# Reshaping a minibinder against a BamE domain protein

The target was the outer membrane protein assembly factor BamE domain-containing protein from Pseudomonadota.

Target sequence: MKLFGMTLLLAGLLGACTPSAGVLEPGKSALPQVLAQMGQPSMVWAGENGALLMEFAHTPPGHENFMARIGADGVLISLQQVLTEENAALIKEGMSRDQVRQTLGRPARVDAATSGRSGEQWHWPLDGARPPVWQLDVQFGASGTVMDVHRSRTQPGTRS

Starting binder: GKKKTKLELEVTFGDGPFKIVFNIEFDDDDDDDDDDEEDLEKLEKEIRKLFKEFRKEIKKASISDIVELVFKYNKKIAKKVKEFNQ

Co-folded model of the target and the binder:
Amino acid sequence: MKLFGMTLLLAGLLGACTPSAGVLEPGKSALPQVLAQMGQPSMVWAGENGALLMEFAHTPPGHENFMARIGADGVLISLQQVLTEENAALIKEGMSRDQVRQTLGRPARVDAATSGRSGEQWHWPLDGARPPVWQLDVQFGASGTVMDVHRSRTQPGTRS
Amino acid sequence: GKKKTKLELEVTFGDGPFKIVFNIEFDDDDDDDDDDEEDLEKLEKEIRKLFKEFRKEIKKASISDIVELVFKYNKKIAKKVKEFNQ
Repeated sequence: MKLFGMTLLLAGLLGACTPSAGVLEPGKSALPQVLAQMGQPSMVWAGENGALLMEFAHTPPGHENFMARIGADGVLISLQQVLTEENAALIKEGMSRDQVRQTLGRPARVDAATSGRSGEQWHWPLDGARPPVWQLDVQFGASGTVMDVHRSRTQPGTRS
Repeated sequence: GKKKTKLELEVTFGDGPFKIVFNIEFDDDDDDDDDDEEDLEKLEKEIRKLFKEFRKEIKKASISDIVELVFKYNKKIAKKVKEFNQ
């Protein structure tokens, strides 16, 4: 049948016209529905048992990172905003880049290694201010694992 | 014991690279038999062959095709690992 599939439409097939698309329901929504509502994933991790972890990063301003877990049957298990203080507290020395990214989602900014820092430094905003006042900073070592985690001001107190 | 092997595939999608990571676990027998080592190499070779096929398909994919292809190949990989672990 039909057509709606015929008009294919690659882009935004229905989505362009349905801003009030239905709410995703864990245990019921299928992968096509997740993609229609969430758009293009910024990263996909595939597990050995057929499950997927899909990252949907909103950039800019990068204040929300969603992770969708899709079961082997193609059905949504969970959808969560992962950039939270609770998850930030889980970042520890020794974690890999993938572990950190799966915990918090895509960083809002990545600073490359320099002569004074042997690995990358990743940053996420921690508050809702615009621009953000505080950020989480994760320093990786040359091996690509976390060496340090701390918070800093995104705008050093240059203005009152 | 179980051993873990991580096989990664990076593809380009939209404005930047997608990194698709397959984490593979398999049981390691305690046998010192050379056949066991050869079987593991065969599994890894078969999985890398699946990655090569995946790269060919992904080059032509749209956004919905890419995610479906990841799902499809993840199932193929899981089946190969299951057969190896029997």

Every structure and binding outcome here was predicted from modeled complexes, not measured.

## F18G + K19P + V21T

We began with the binder's second strand, at Phe18, Lys19 and Val21, which had no assignable contacts because the starting design could not be placed reliably. In silico, F18G + K19P + V21T lowered affinity. Placement stayed uncertain, though glycine and proline may have destabilized the strand. The starting design remained the incumbent, our best so far.

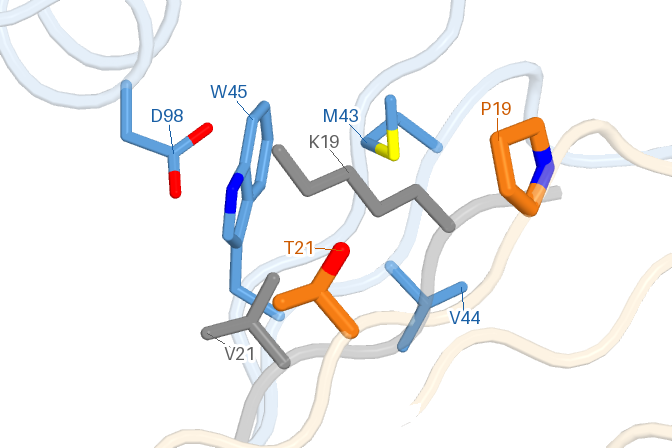
V21T and K19P near target Met43, Val44 and Trp45, with old side chains gray, new ones orange and target residues blue. Dashes in these pictures mark polar contacts in a single prediction; the description keeps to bonds found in a majority of the models.

## V21Y + N23R + V67K

This candidate changed the binder's Val21 and Asn23 on that strand and Val67 on the second helix, all without established partners. When we introduced V21Y + N23R + V67K, we saw looser predicted binding. No dependable contacts emerged to explain why.

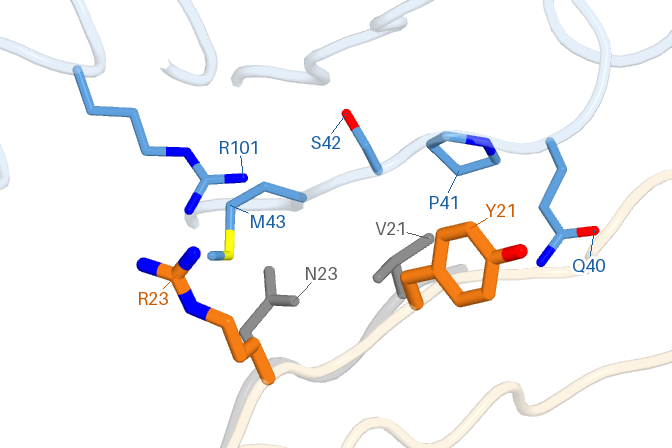
V21Y and N23R near target Gln40 through Met43, with the old binder overlaid on the candidate.

## D15P + K19R + E25M

Next came the binder's loop residue Asp15 and strand residues Lys19 and Glu25, likewise unplaced. The computed effect of D15P + K19R + E25M on binding was favorable, and this candidate became the incumbent.

A definite pose appeared. Binder Arg19 lay against target Met43 and made a backbone-to-backbone hydrogen bond with target Val44, suggesting strand pairing. Binder Met25 grazed target Glu48, while Pro15 found no lasting partner. Removing two negative charges may have helped, but no substitution could be credited alone.

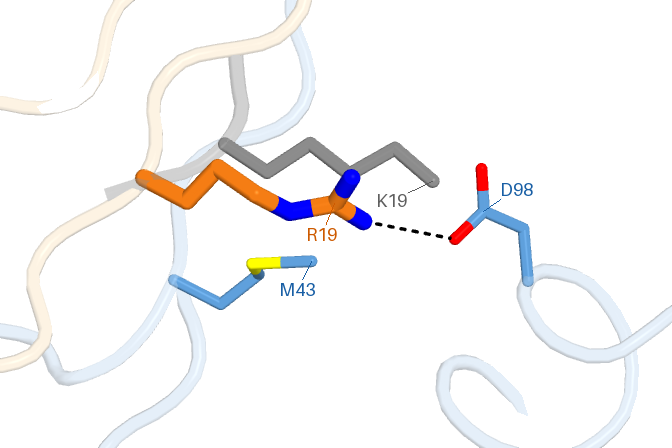
K19R beside target Met43 and Asp98.

## D27N

Farther along the strand, binder Asp27 had no persistent contact with the target. Relative to the incumbent, D27N made the predicted interaction neither stronger nor weaker, and it was not kept. The asparagine also stayed clear of the target, probably explaining why losing the charge mattered little.

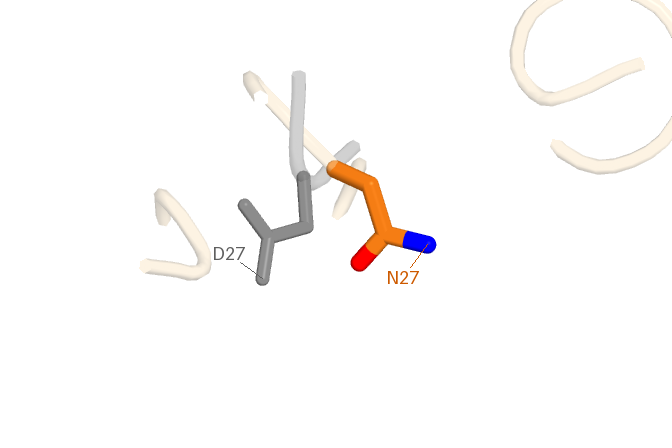
D27N, with no target residue near enough to draw.

## I20F + F22L + F71T

On the binder's strand, Ile20 brushed target Val44 and Phe22 rested on target Ala46. From its second helix, Phe71 covered target Leu31, Leu52, Ala72 and Gly74. Where I20F + F22L + F71T was made, predicted affinity fell steeply. The binder lost its defined placement. Threonine may have been too small for that nonpolar patch, or the combination may have disrupted the binder's core.

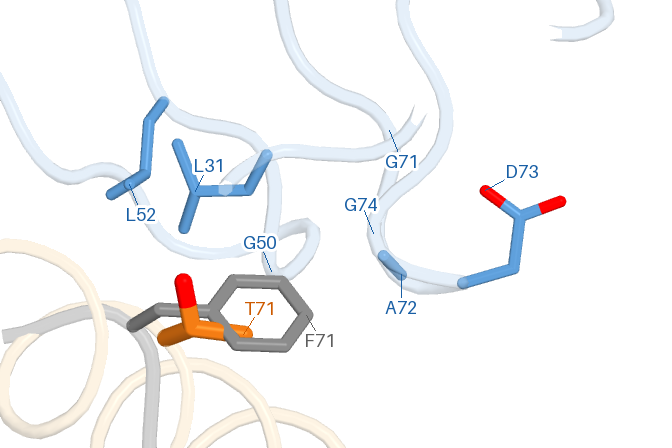
F71T overlaid on the incumbent's pose, near target Leu31, Leu52 and Ala72.

## V67P

Binder Val67 nestled against target Leu31, Leu35 and Pro41. Consider V67P, which greatly worsened predicted binding. No credible pose remained. Proline lacks the backbone hydrogen that helices rely on, so it probably distorted the second helix at a hydrophobic contact.

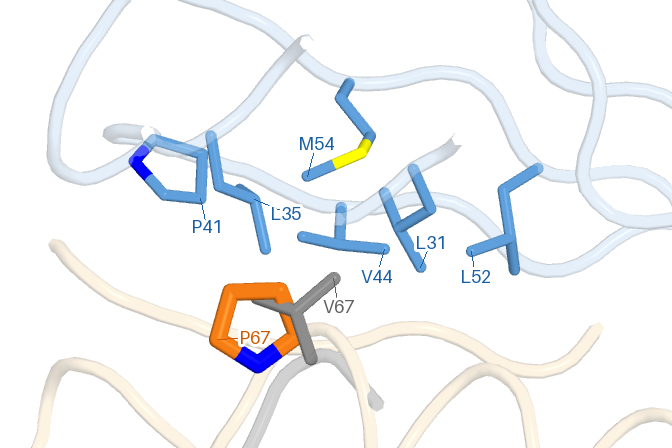
V67P near target Leu31, Leu35 and Pro41.

## E8R + G16P + F71H

The binder's Glu8, on the first strand, and Gly16, in a loop, had no regular partners, while Phe71 covered the target's Leu31 and Leu52 patch. In silico, E8R + G16P + F71H raised affinity greatly, and all three were carried forward.

Binder Arg8 formed a salt bridge with target Asp98, and Pro16 skimmed target Gln40. Binder His71 still met target Leu31, Leu52 and Ala72. Charge pairing, a stiffer loop and a smaller ring were all plausible contributors, but they could not be separated.

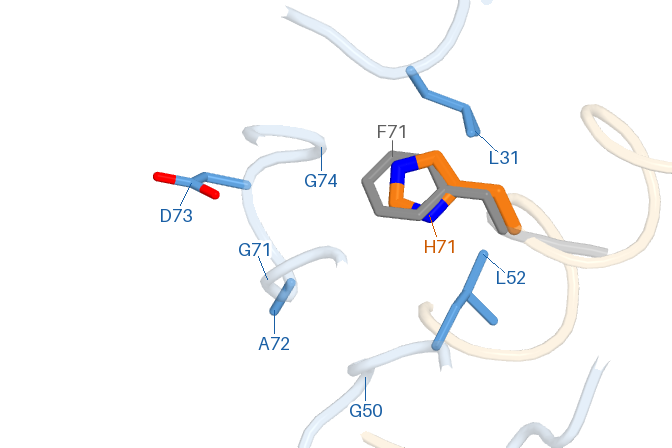
F71H among target Leu31, Leu52, Ala72 and Gly74.

## F18L

Back on the second strand, binder Phe18 leaned on target Gln40, Pro41 and Val44. When we introduced F18L, we saw tighter predicted binding, giving us a new incumbent. Leucine lay along target Pro41, Ser42 and Met43, and binder Pro16 gained a backbone hydrogen bond to target Gln40. The smaller side chain probably let the strand and loop settle more snugly.

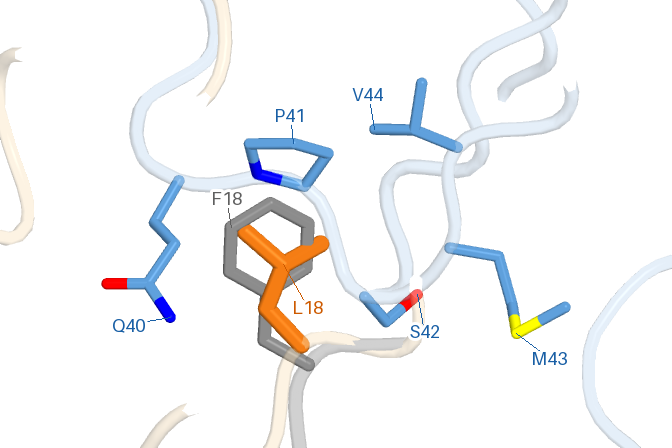
F18L alongside target Gln40 through Val44.

## P16R

Now take binder Pro16, with its backbone bond to target Gln40. The computed effect of P16R on binding was strongly detrimental. The binder moved, leaving arginine only glancing contact with target Ala21 and Gln37, and binder Leu18 and Arg19 lost their hold on target Ser42. Proline's rigidity had probably kept the loop in a shape suited to strand pairing.

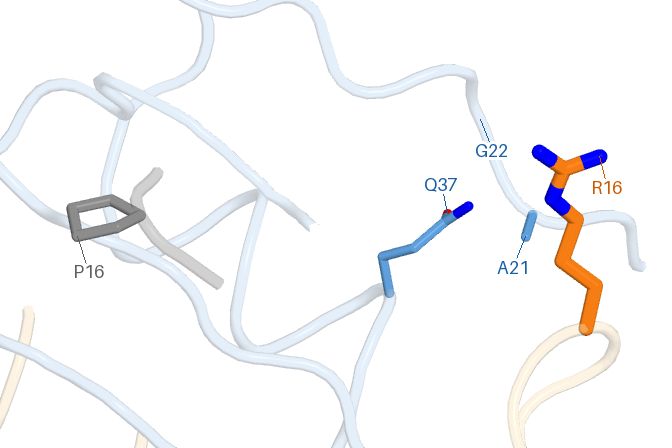
P16R near target Ala21 and Gln37, with the old binder overlaid on the candidate.

## R8K + L18P + H71M

Binder Arg8 paired with target Asp98, Leu18 lined target Pro41 through Met43, and His71 met target Leu31, Leu52 and Ala72. Relative to the incumbent, R8K + L18P + H71M made the predicted interaction much weaker.

In an altered pose, binder Lys8 made no salt bridge, Pro18 retained only target Pro41, and Met71 missed target Leu31. Proline may have bent the strand, so this did not show that lysine or methionine would fail alone.

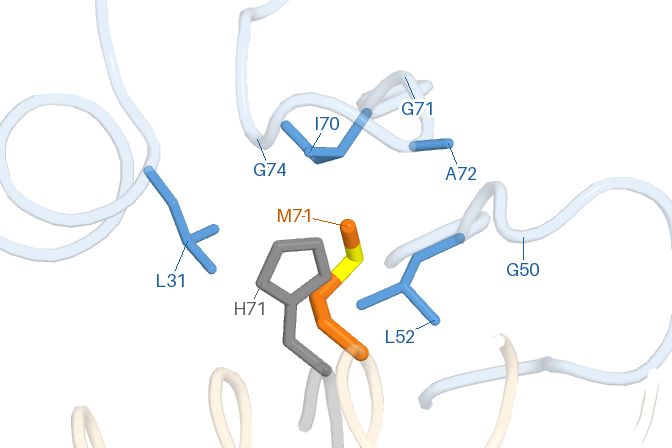
H71M near target Leu31, Leu52 and Ala72.

## N23S + D27N + K75R

Binder Asn23 paired its backbone with that of target Ala46 and hydrogen-bonded to target Asp98. Binder Asp27 stood apart, and Lys75, on the second helix, just reached target Ala72. Where N23S + D27N + K75R was made, predicted affinity slipped.

Serine kept the backbone pairing but lost the bond to target Asp98, perhaps being too short. Since D27N had been neutral earlier, N23S was the natural suspect, although K75R could not be excluded.

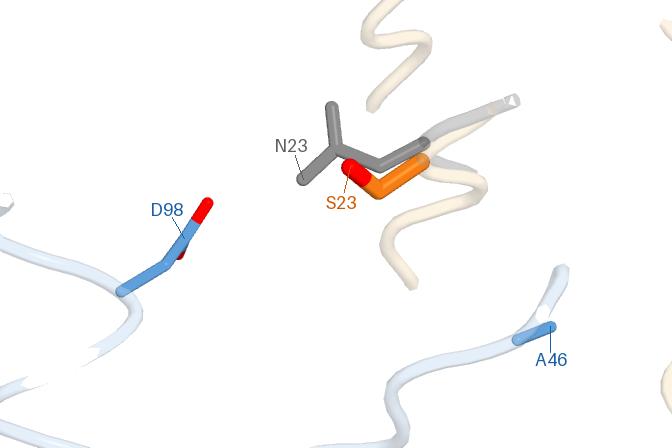
N23S with target Ala46 and Asp98.

## R19P + V21T + H71Y

Binder Arg19 shared backbone bonds with target Ser42 and Val44. Binder Val21 did so with target Val44 and Ala46 while touching Trp45, and binder His71 occupied its nonpolar patch. Consider R19P + V21T + H71Y, which sharply worsened predicted binding. The complex became ill-defined. Proline cannot donate a backbone hydrogen bond, making broken pairing a likely cause, though the other substitutions may have contributed.

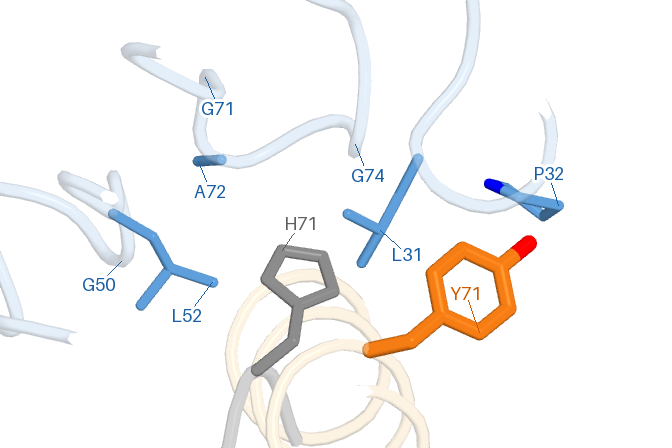
H71Y near target Leu31, Pro32, Leu52 and Ala72.

## I63L

On the second helix, binder Ile63 sat against target Gln40. In silico, I63L left affinity about the same, and it was not adopted. Leucine made the same contact, presumably because its size and chemistry were similar. The bond from binder Asn23 to target Asp98 disappeared here too, a caution against blaming that loss alone for the N23S candidate's decline.

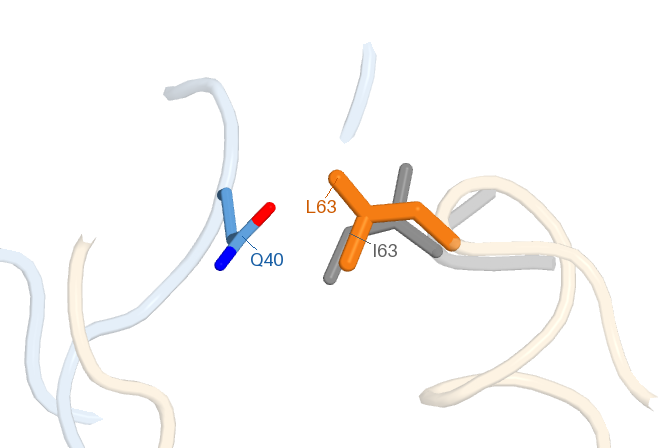
I63L beside target Gln40.

## V70L

On the same helix, binder Val70 only lightly touched target Val44, Ala46 and Leu52. When we introduced V70L, we saw much looser predicted binding.

Leucine actually pressed more fully against those residues. But the binder lost its salt bridge to target Asp98, its bond to target Gln40 and the packing of Leu18 against target Ser42. Binder Glu10 also approached the target's like-charged Asp98. The extra bulk seemed to improve local packing at the expense of the wider interface.

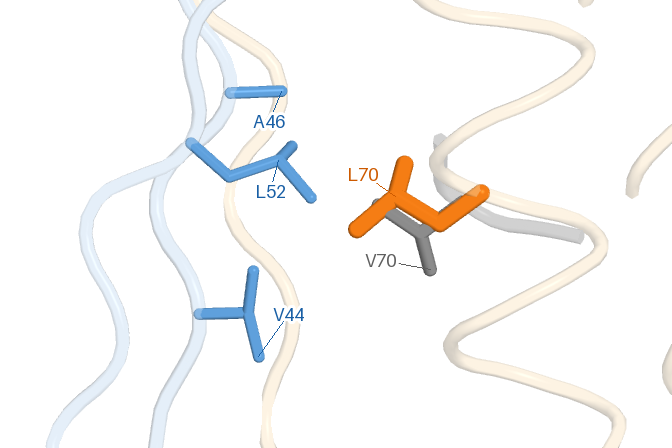
V70L facing target Val44, Ala46 and Leu52.

## I20Q

Binder Ile20, on the second strand, made only marginal contact with target Val44. The computed effect of I20Q on binding was severely detrimental. The candidate had no trustworthy placement. So faint a contact hardly explained this; isoleucine may instead have supported the binder's hydrophobic core, where polar glutamine would fit poorly.

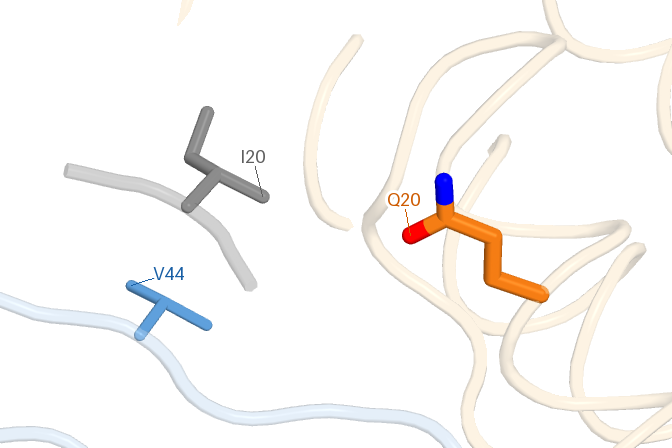
I20Q overlaid on the incumbent's pose, near target Val44.

## R19K + N23Y + N74Y

Binder Arg19 and Asn23 paired with the target strand at Ser42, Val44 and Ala46. On the second helix, binder Asn74 touched target Ala46, Gly50 and Leu52 and hydrogen-bonded to the backbone of target Gly47, Gly50 and Ala51. Relative to the incumbent, R19K + N23Y + N74Y made the predicted interaction far weaker.

The binder shifted. Neither tyrosine reproduced the asparagines' hydrogen bonds, and lysine kept the backbone bond with target Val44 but not Ser42. The rings were probably too bulky for sites that suited small amides, though neither was tested alone.

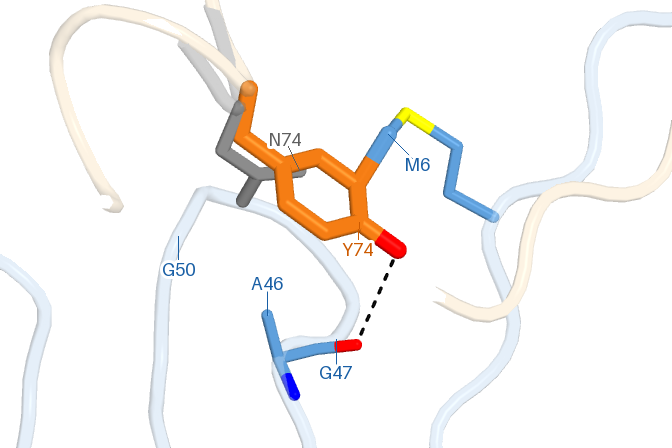
N74Y near target Ala46, Gly47 and Gly50, with the old binder overlaid on the candidate.

## What the predictions favored

The best design carried E8R + D15P + G16P + F18L + K19R + E25M + F71H. It was predicted to bind far better than the start, with a confidently modeled interface.

Final binder: GKKKTKLRLEVTFGPPPLRIVFNIMFDDDDDDDDDDEEDLEKLEKEIRKLFKEFRKEIKKASISDIVELVHKYNKKIAKKVKEFNQ

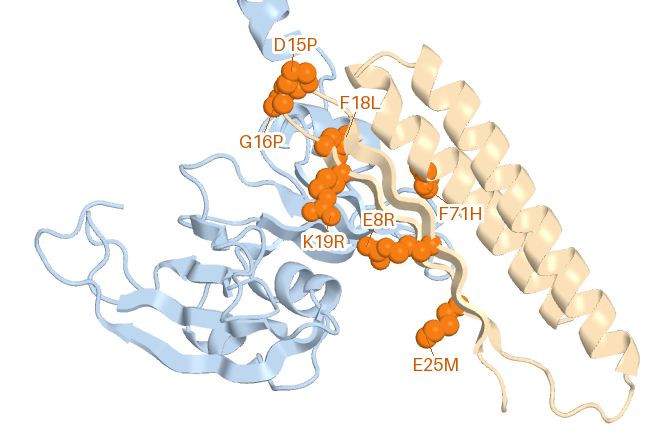
The final complex, with the target pale blue, the binder pale orange and side chains differing from the start as orange spheres.

So what did this target want? The predictions favored a binder strand whose positions 19, 21 and 23 paired with the backbone of target Ser42, Val44 and Ala46. Along that binder strand, leucine outperformed phenylalanine at 18, and the best design had arginine at 19, hydrophobic residues at 20 through 22 and asparagine at 23. Proline at 16 appeared to brace the loop, while arginine at 8 reached target Asp98.

On the binder's second helix, they favored isoleucine or leucine at 63 and compact valines at 67 and 70. Histidine at 71 met the target's leucines and asparagine at 74 bonded to its loop backbone, though both positions were varied only in combinations. The predictions argued against proline within the pairing strand or contact helix, arginine at 16, a polar residue at 20 and extra bulk at 70.